Student: This site on an AlpA family transcriptional regulator from Burkholderiales mixes lysines and arginines with polar loops and a helix bearing aromatic and aliphatic side chains. How can an antibody Fv suit both the charged and the nonpolar parts?

The target is: MNPPTQITYPAGALLRVSQICRNTKTGQPGLLPINRATWYKWIAAGRVPEGRKLGEKTTVWPIEQVLNIGHAADA

The starting Fv, numbered sequentially along each chain, is: VH: EVQLVQSGGDLVQPGGSLRLSCAVSGFTFSSYAMTWVRQAPGRGLEWVSLIHKSGTTYYADSVKGRFTISRDNSKNTLYLQMNSLRVEDTAVYYCARNDGDDIDDIYFDYWGQGTLVTVSS VL: DIQMTQSPSALSASVGDRVTITCQASQDIRMILNWYQQKPGKAPKLLIYDADMLETGVPSRFSGGGSGTDFTFTISSLQPEDIATYYCHQYMKYPLTFGQGTKVELK

Structure prediction before any mutation:
């Protein structure tokens, strides 16, 4: 049913953009198949909520929020 | 080896036309967006135009309506048709490959050697 | 259009010095900013992408940081081969725009 993933996180995990997005230049996988430029452009367009700040330089999103974006794209 | 080999630079008078070419090898040309960036003598870089692999084109306001970017995938060649040339178009013109996989990613990773266009009376 | 303003316009430093260049965007570009190096007589070369990611094959003495409107580019220990002009470049919106450049010279 679910495809096997190489990346798993516990319920309630707070994720940084580097964990959410892939990096096609390095081949590093992400939870979603998009680069961080796309993620930030989606935030600016209102498609993705602003992240929560844990500190001045640390912005995070709950995993459930990230997965909802992926599921909304499912057919 | 990825190579971008440019040609077509010349001295032209204001109001003239010129076509620049950028012949590529070492990669699948049709899979990459391509761009033109220029640099006036002693000045900084200025983006000119970009053509997506889909054929969608974008232009800087300073060249819109005068310059046309195009590509011929069968010849592995990028073009810039420059019409109604002005003195301020004088620059070294570079072609470059965009290494972005998504439509919105811009990473100019390989560049041509540059070709000089001089517009003067 | 998004204007990119670099500081300083030029600097002189000695081999081994730490060099810092700043880039300010006229509006929020998140981390959608690259840094290019241009050596005299050569085409530009991509060094840093997406504000803080090092391009493959680029020495680790180069780094980038910042987000929003304020960005930094750092050479931790200047080498003779780092003499070049450095440009920031935003791709948040068309038209794509470069900073005016920062020329780095040896003392």
């Amino acid at each position: 049913m679910n495809p096997p993933t190489q990346i798993t996180y516990p319920a309630g995990a707070l994720l940084r953009v580097s964990q959410i997005c892939r990096n096609t230049k390095t081949g590093q996988p992400g939870l979603l198949p998009i680069n961080r430029a796309t993620w930030y452009k989606w935030i600016a367009a209102g498609r993705v909520p602003e992240g929560r700040k844990l500190g001045e330089k640390t912005t995070v999103w709950p995993i459930e929020q990230v997965l909802n974006i992926g599921h909304a794209a499912d057919a | 080896e990825v190579q971008l080999v440019q040609s077509g630079g010349d001295l032209v008078q204001p109001g003239g036309s010129l076509r620049l070419s950028c012949a590529v090898s070492g990669f699948t040309f049709s899979s990459y967006a391509m761009t033109w960036v220029r640099q006036a003598p002693g000045r900084g870089l200025e983006w000119v135009s970009l053509i997506h692999k889909s054929g969608t084109t974008y232009y800087a306001d300073s060249v819109k309506g005068r310059f046309t970017i195009s590509r011929d995938n069968s010849k592995n060649t990028l073009y810039l048709q420059m019409n109604s040339l002005r003195v301020e178009d004088t620059a070294v013109y570079y072609c470059a490959r965009n290494d972005g996989d998504d439509i919105d990613d811009i990473y100019f990773d390989y560049w041509g050697q540059g070709t000089l266009v001089t517009v003067s009376s | 259009d998004i204007q990119m303003t670099q500081s300083p316009s030029a600097l002189s430093a000695s081999v081994g010095d730490r060099v810092t260049i700043t880039c300010q965007a006229s509006q929020d570009i998140r981390m959608i900013l690259n840094w290019y190096q241009q050596k005299p007589g050569k085409a530009p070369k991509l060094l840093i992408y997406d504000a803080d990611m090092l391009e493959t094959g680029v020495p680790s003495r180069f780094s980038g940081g910042g987000s929003g409107t304020d960005f930094t580019f750092t050479i931790s220990s200047l080498q003779p081969e780092d003499i070049a002009t450095y440009y920031c470049h935003q791709y948040m919106k068309y038209p794509l725009t470069f900073g005016q450049g920062t020329k780095v010279e040896l003392k």

Tutor: We can compare each mutant with the parent sequence, the best design so far. Every structure and effect here is a computer prediction, with no laboratory measurement behind it.

Student: Take heavy-chain D99Y/D102E with light-chain Y49W. Asp99 pairs with target Lys25, Asp102 with target Arg22 and Thr38, and Tyr49 touches target Asn23 and Lys25.

Tutor: This mutant is expected to reduce affinity, so the parent sequence stays. It has no reliable modelled pose. Removing a charge beside Lys25 may hurt, but the changes cannot be separated.

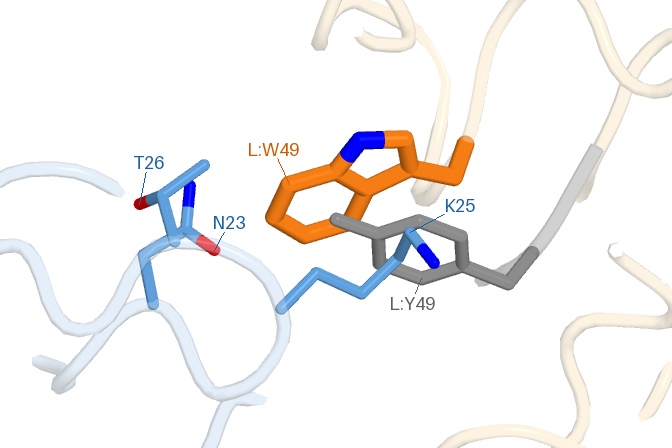
Light-chain Y49W near target Asn23 and Lys25, with the old side chain gray, the new one orange and target residues blue. Each close-up shows one of several predicted models, with close polar atoms joined by dashes; the text counts only contacts that most of the models share.

Student: What about heavy-chain A33L with light-chain R30I/I32L? Ala33 has no steady contact, Arg30 meets target Tyr40 and Glu50, and Ile32 rests against target Ala37, Tyr40 and Lys41.

Tutor: Affinity is expected to fall, and these are dropped. The placement is again uncertain, though isoleucine clearly cannot supply arginine's salt bridge to Glu50.

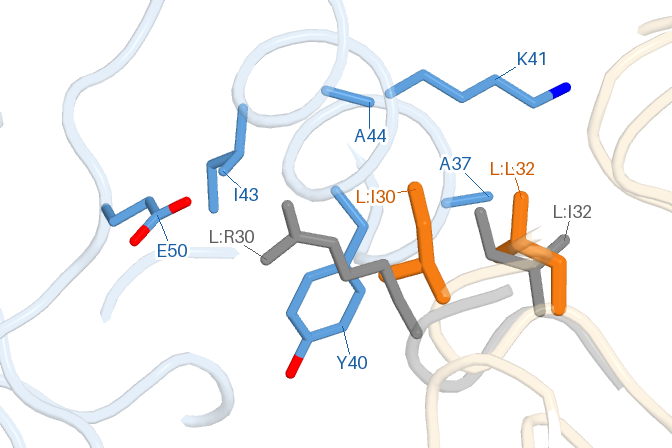
Light-chain R30I/I32L beside target Ala37, Tyr40, Lys41 and Glu50.

Student: And light-chain R30K alone, at that same contact with target Tyr40 and Glu50?

Tutor: It is expected to enhance affinity and enters the parent sequence. Lysine keeps both the packing and the salt bridge, so the contacts do not explain the gain.

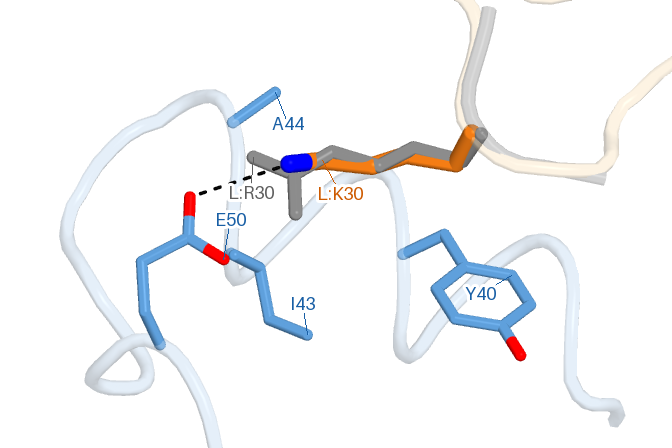
Light-chain R30K beside target Tyr40 and Glu50.

Student: How does light-chain I32L/Y49Q fare? Ile32 lies against the target helix, while Tyr49 hydrogen-bonds to target Asn23 and leans on Lys25.

Tutor: It is expected to reduce affinity greatly and is discarded. No dependable complex emerges. Leucine's different branching or the missing aromatic ring could be responsible.

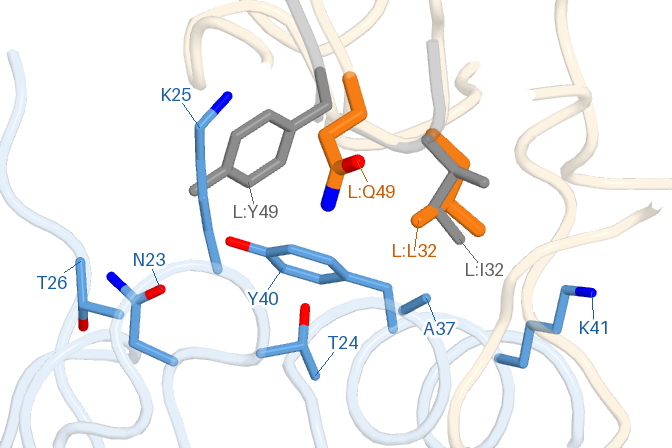
Light-chain I32L/Y49Q near target Asn23, Lys25, Ala37 and Tyr40.

Student: Consider light-chain K30Y/I32V/D50Y. Lys30 pairs with target Glu50, Ile32 touches target Ala37, Tyr40 and Lys41, and Asp50 pairs with target Arg36.

Tutor: Together they are expected to enhance affinity, and all carry forward. Tyr30 lies against target Tyr40 and Ile43 and hydrogen-bonds to Glu50. Val32 keeps Ala37 and Tyr40, while Tyr50 covers Arg36 and Ala37 and hydrogen-bonds to the Arg36 backbone. Broader helix coverage plausibly outweighs the lost salt bridges.

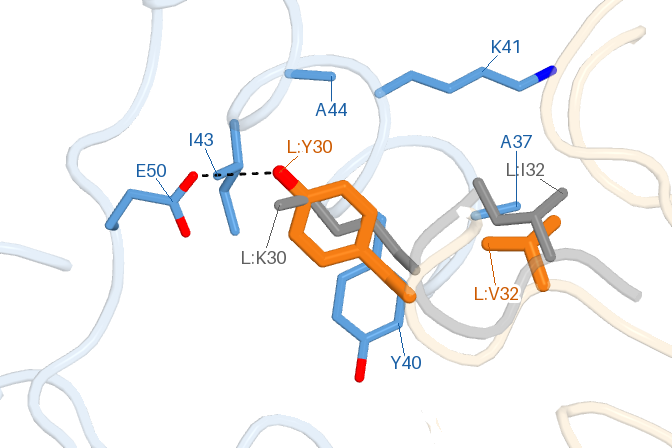
Light-chain K30Y/I32V against target Ala37, Tyr40, Ile43 and Glu50.

Student: What happens with light-chain Y30R/Y50D/Y91A? Tyr30 and Tyr50 make those helix contacts, and Tyr91 touches target Ala37 and Lys41.

Tutor: Expect a large reduction in affinity, so the parent sequence stands. Arg30 regains the Glu50 salt bridge but misses Ile43, and Asp50 and Ala91 both lack contact with Ala37. Charge pairing seems a poor substitute for the rings.

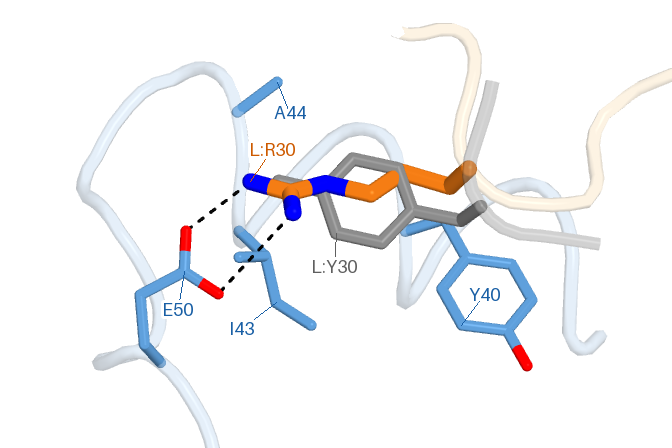
Light-chain Y30R beside target Tyr40, Ile43 and Glu50.

Student: And light-chain Y50N/M92Q? Tyr50 covers target Arg36 and Ala37, and Met92 lies along target Tyr40 and Lys41.

Tutor: This pair is expected to reduce affinity sharply and is left behind. The pose is too uncertain to read, but polar amides may cover the helix poorly.

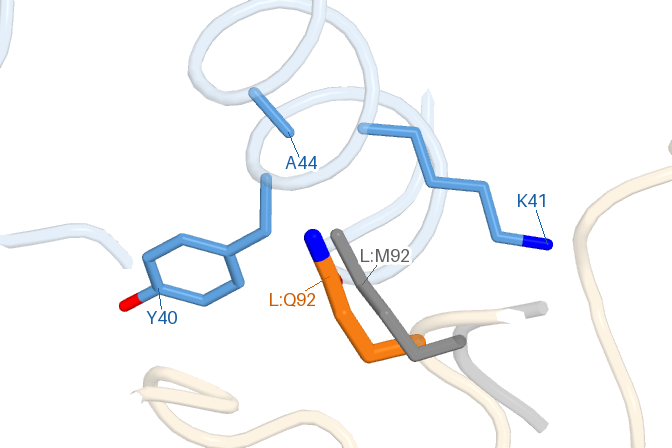
Light-chain M92Q near target Tyr40, Lys41 and Ala44.

Student: What of light-chain E55D/Y91F? Glu55 forms a salt bridge with target Lys25, and Tyr91 touches target Ala37, with a backbone hydrogen bond to Lys41.

Tutor: The pair is expected to enhance affinity and joins the parent sequence. Asp55 keeps the salt bridge, and Phe91 keeps Ala37 but loses the hydrogen bond. Light-chain Leu46 now reaches Lys25, and Tyr50 shifts its hydrogen bond to the Ala37 backbone. A better fit is possible, though neither change can be credited alone.

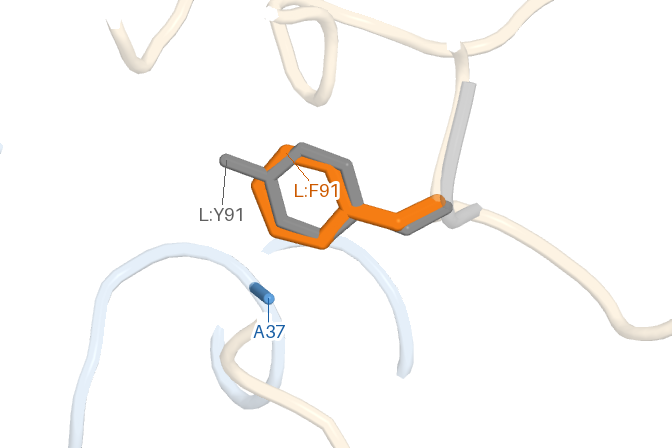
Light-chain Y91F beside target Ala37.

Student: Then take light-chain Y30R/V32I/Y50D. Tyr30 now spans target Tyr40, Ile43, Ala44 and Glu50, Val32 meets Ala37 and Tyr40, and Tyr50 meets Arg36 and Ala37.

Tutor: Restoring these starting residues is expected to reduce affinity markedly, so they are not kept. Ile32 reaches Lys41 again, but Arg30 leaves Ile43 and Ala44 uncovered, and Asp50 only grazes Arg36. Lost packing is again the likely cost.

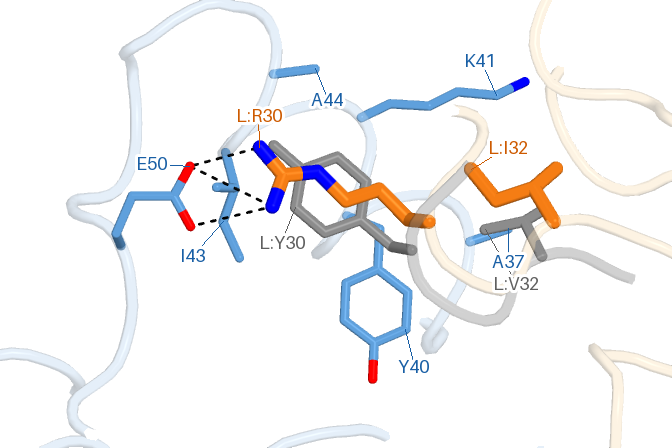
Light-chain Y30R/V32I near target Ala37, Tyr40, Lys41 and Ile43.

Student: How about heavy-chain N98S/I106L/D109E? None of these CDR-H3 residues touches the target consistently.

Tutor: Enhanced affinity is expected, and this becomes the parent sequence. Glu109 forms a salt bridge with target Lys25, presumably because its extra methylene gives it reach. Ser98 and Leu106 make no steady contact, but could help by shaping the loop.

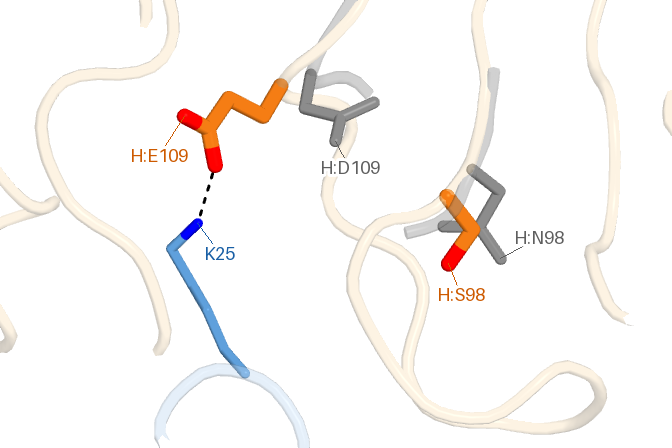
Heavy-chain D109E/N98S with target Lys25.

Student: What does light-chain Y30L/Y49L do? Tyr30 packs on the target helix and hydrogen-bonds to Glu50, while Tyr49 touches target Lys25 and hydrogen-bonds to Asn23.

Tutor: It is expected to reduce affinity substantially, and the tyrosines stay. The leucines keep some packing, but neither hydrogen bond survives, and heavy-chain Asp99 loses its Lys25 salt bridge. Nonpolar contact alone seems insufficient.

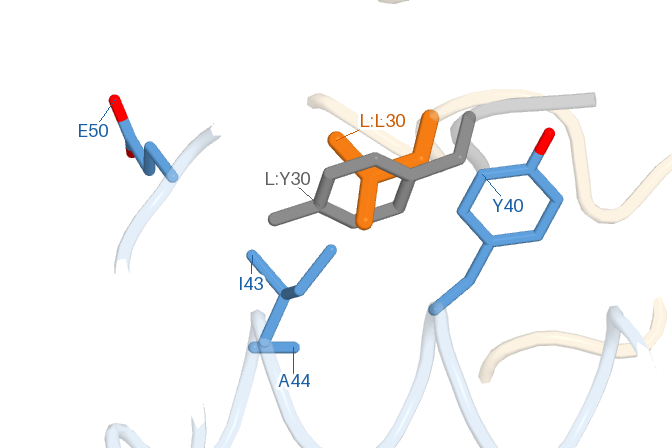
Light-chain Y30L beside target Tyr40, Ile43 and Glu50.

Student: And light-chain Y50F alone? Tyr50 rests on target Arg36 and Ala37 and hydrogen-bonds to the Ala37 backbone.

Tutor: A large drop in affinity is expected, so Tyr50 remains. Phenylalanine still covers both residues and even touches target Tyr40, but the hydrogen bond disappears, as does light-chain Val32's contact with Ala37. Only the hydroxyl differs, which suggests that it anchors the ring and helps seat its neighbours.

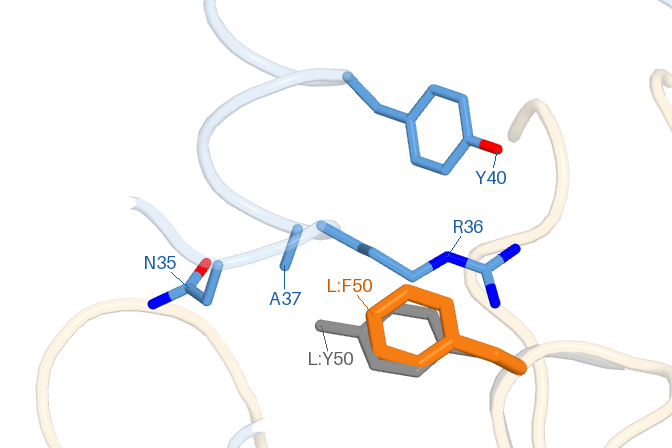
Light-chain Y50F near target Arg36, Ala37 and Tyr40.

Student: Consider heavy-chain D101M/E109K with light-chain D55S. Asp101 engages target Arg22 and Thr24, while Glu109 and Asp55 pair with target Lys25.

Tutor: These are expected to reduce affinity strongly and are set aside. Met101 only brushes Thr24, and Lys109 and Ser55 have no steady partner. Stripping acids from a basic loop while adding a positive charge probably weakens the attraction.

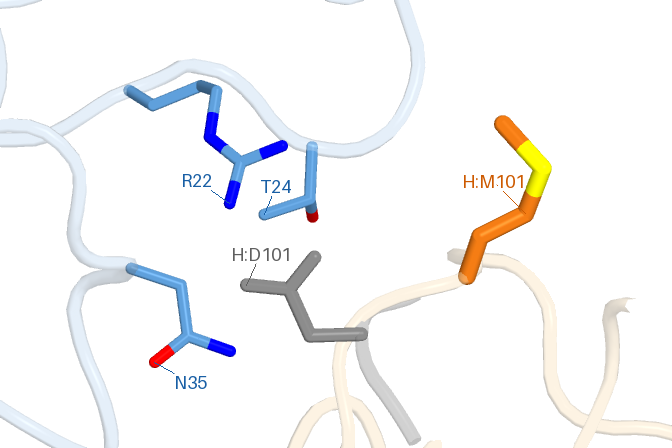
Heavy-chain D101M near target Arg22, Thr24 and Asn35.

Student: What about light-chain Y50D/F91A? Tyr50 sits on target Arg36 and Ala37, whereas Phe91 only skims Ala37 and Lys41.

Tutor: The mutant is expected to reduce affinity, leaving the parent sequence unchanged. Ala91 makes a backbone hydrogen bond to Lys41, but Asp50 hardly meets the helix. Despite its opposite charge, aspartate seems to cover Arg36 less well than tyrosine does.

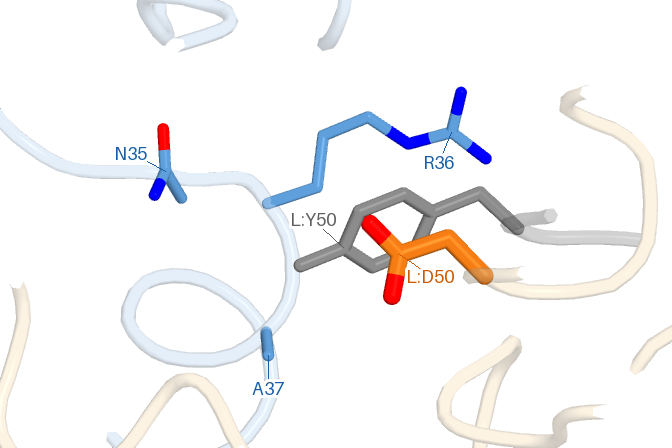
Light-chain Y50D beside target Arg36 and Ala37.

Student: And heavy-chain E109R with light-chain Y49E/D55Y? Glu109 and Asp55 pair with target Lys25, and Tyr49 touches it while hydrogen-bonding to Asn23.

Tutor: Affinity is expected to fall steeply, so none is retained. Glu49 and Tyr55 touch Lys25 without forming salt bridges, Arg109 finds no steady partner, and heavy-chain Asp99 loses its bridge too. An acid apparently needs the right position as well as the right charge.

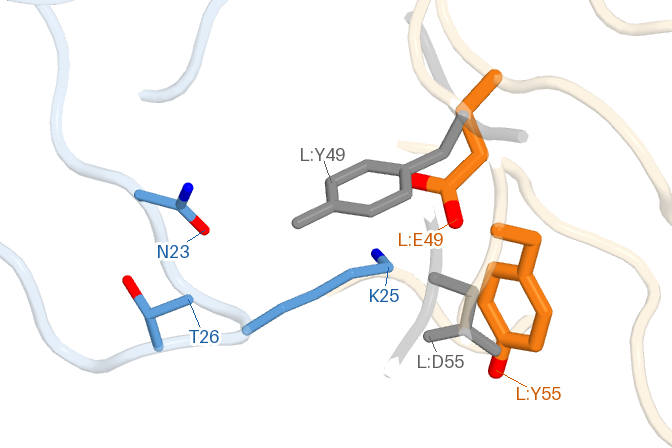
Light-chain Y49E/D55Y near target Asn23, Lys25 and Thr26.

Student: How does light-chain Y30W/M31K/Y49K compare? Tyr30 spans the target helix and Glu50, Met31 touches target Tyr40, and Tyr49 meets Asn23 and Lys25.

Tutor: It is expected to reduce affinity by a wide margin and is rejected. No trustworthy pose appears. The added lysines may be repelled by this basic site, or tryptophan may fit poorly.

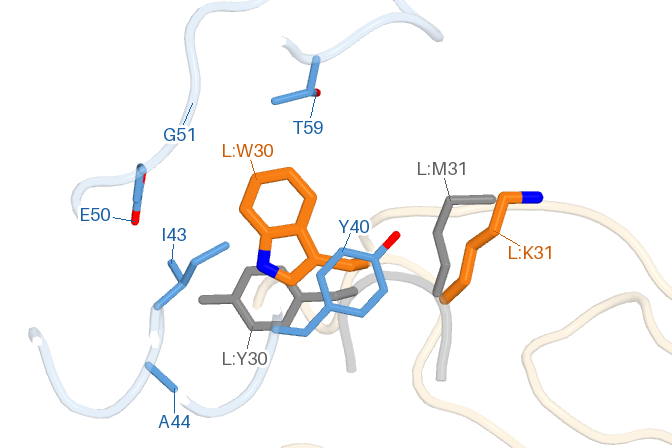
Light-chain Y30W/M31K near target Tyr40, Ile43 and Glu50.

Student: What about heavy-chain H52E/D101T? His52 has no steady contact, while Asp101 pairs with target Arg22 and hydrogen-bonds to Thr24.

Tutor: These are expected to enhance affinity, and both are kept. Thr101 makes a backbone hydrogen bond to Thr24, heavy-chain Asp102 takes over the Arg22 salt bridge, and heavy-chain Ile103 gains a backbone hydrogen bond to target Asn35. The loop may settle better, although Glu52, without steady contact, could contribute through overall charge.

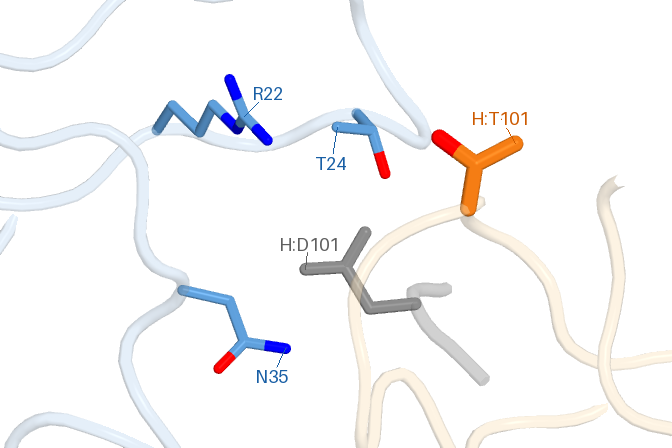
Heavy-chain D101T near target Arg22, Thr24 and Asn35.

Student: Which design comes out best overall?

Tutor: That last mutant, with a confidently modelled interface and far higher expected affinity than the start. It carries heavy-chain H52E/N98S/D101T/D109E and light-chain R30Y/I32V/D50Y/E55D/Y91F.

Its sequence is: VH: EVQLVQSGGDLVQPGGSLRLSCAVSGFTFSSYAMTWVRQAPGRGLEWVSLIEKSGTTYYADSVKGRFTISRDNSKNTLYLQMNSLRVEDTAVYYCARSDGTDIDDLYFEYWGQGTLVTVSS VL: DIQMTQSPSALSASVGDRVTITCQASQDIYMVLNWYQQKPGKAPKLLIYYADMLDTGVPSRFSGGGSGTDFTFTISSLQPEDIATYYCHQFMKYPLTFGQGTKVELK

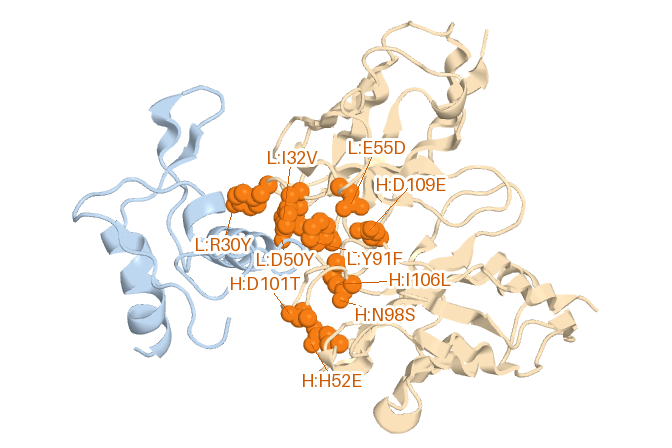
The final complex, with the target pale blue, the binder pale orange and side chains that differ from the start as orange spheres.

Student: So what does this target want from a binder?

Tutor: The predictions favor acids facing its basic residues. Heavy-chain Asp99 and Glu109 and light-chain Asp55 surround target Lys25, while heavy-chain Asp102 and Asp104 pair with target Arg22 and Lys41. Heavy-chain Thr101 and Asp105 add hydrogen bonds to the target's loops.

They also favor light-chain tyrosines that both pack and hydrogen-bond: Tyr30 at target Tyr40, Ile43, Ala44 and Glu50, Tyr49 at Asn23 and Lys25, and Tyr50 at Arg36 and Ala37. Nonpolar light-chain Met31, Val32 and Met92 complete the helix coverage. The evidence is cleanest for the Tyr50 hydroxyl, since most other changes come in groups. The predictions argue against putting positive charges near Lys25, removing the acids around it, or trading these tyrosines for charged or purely nonpolar side chains.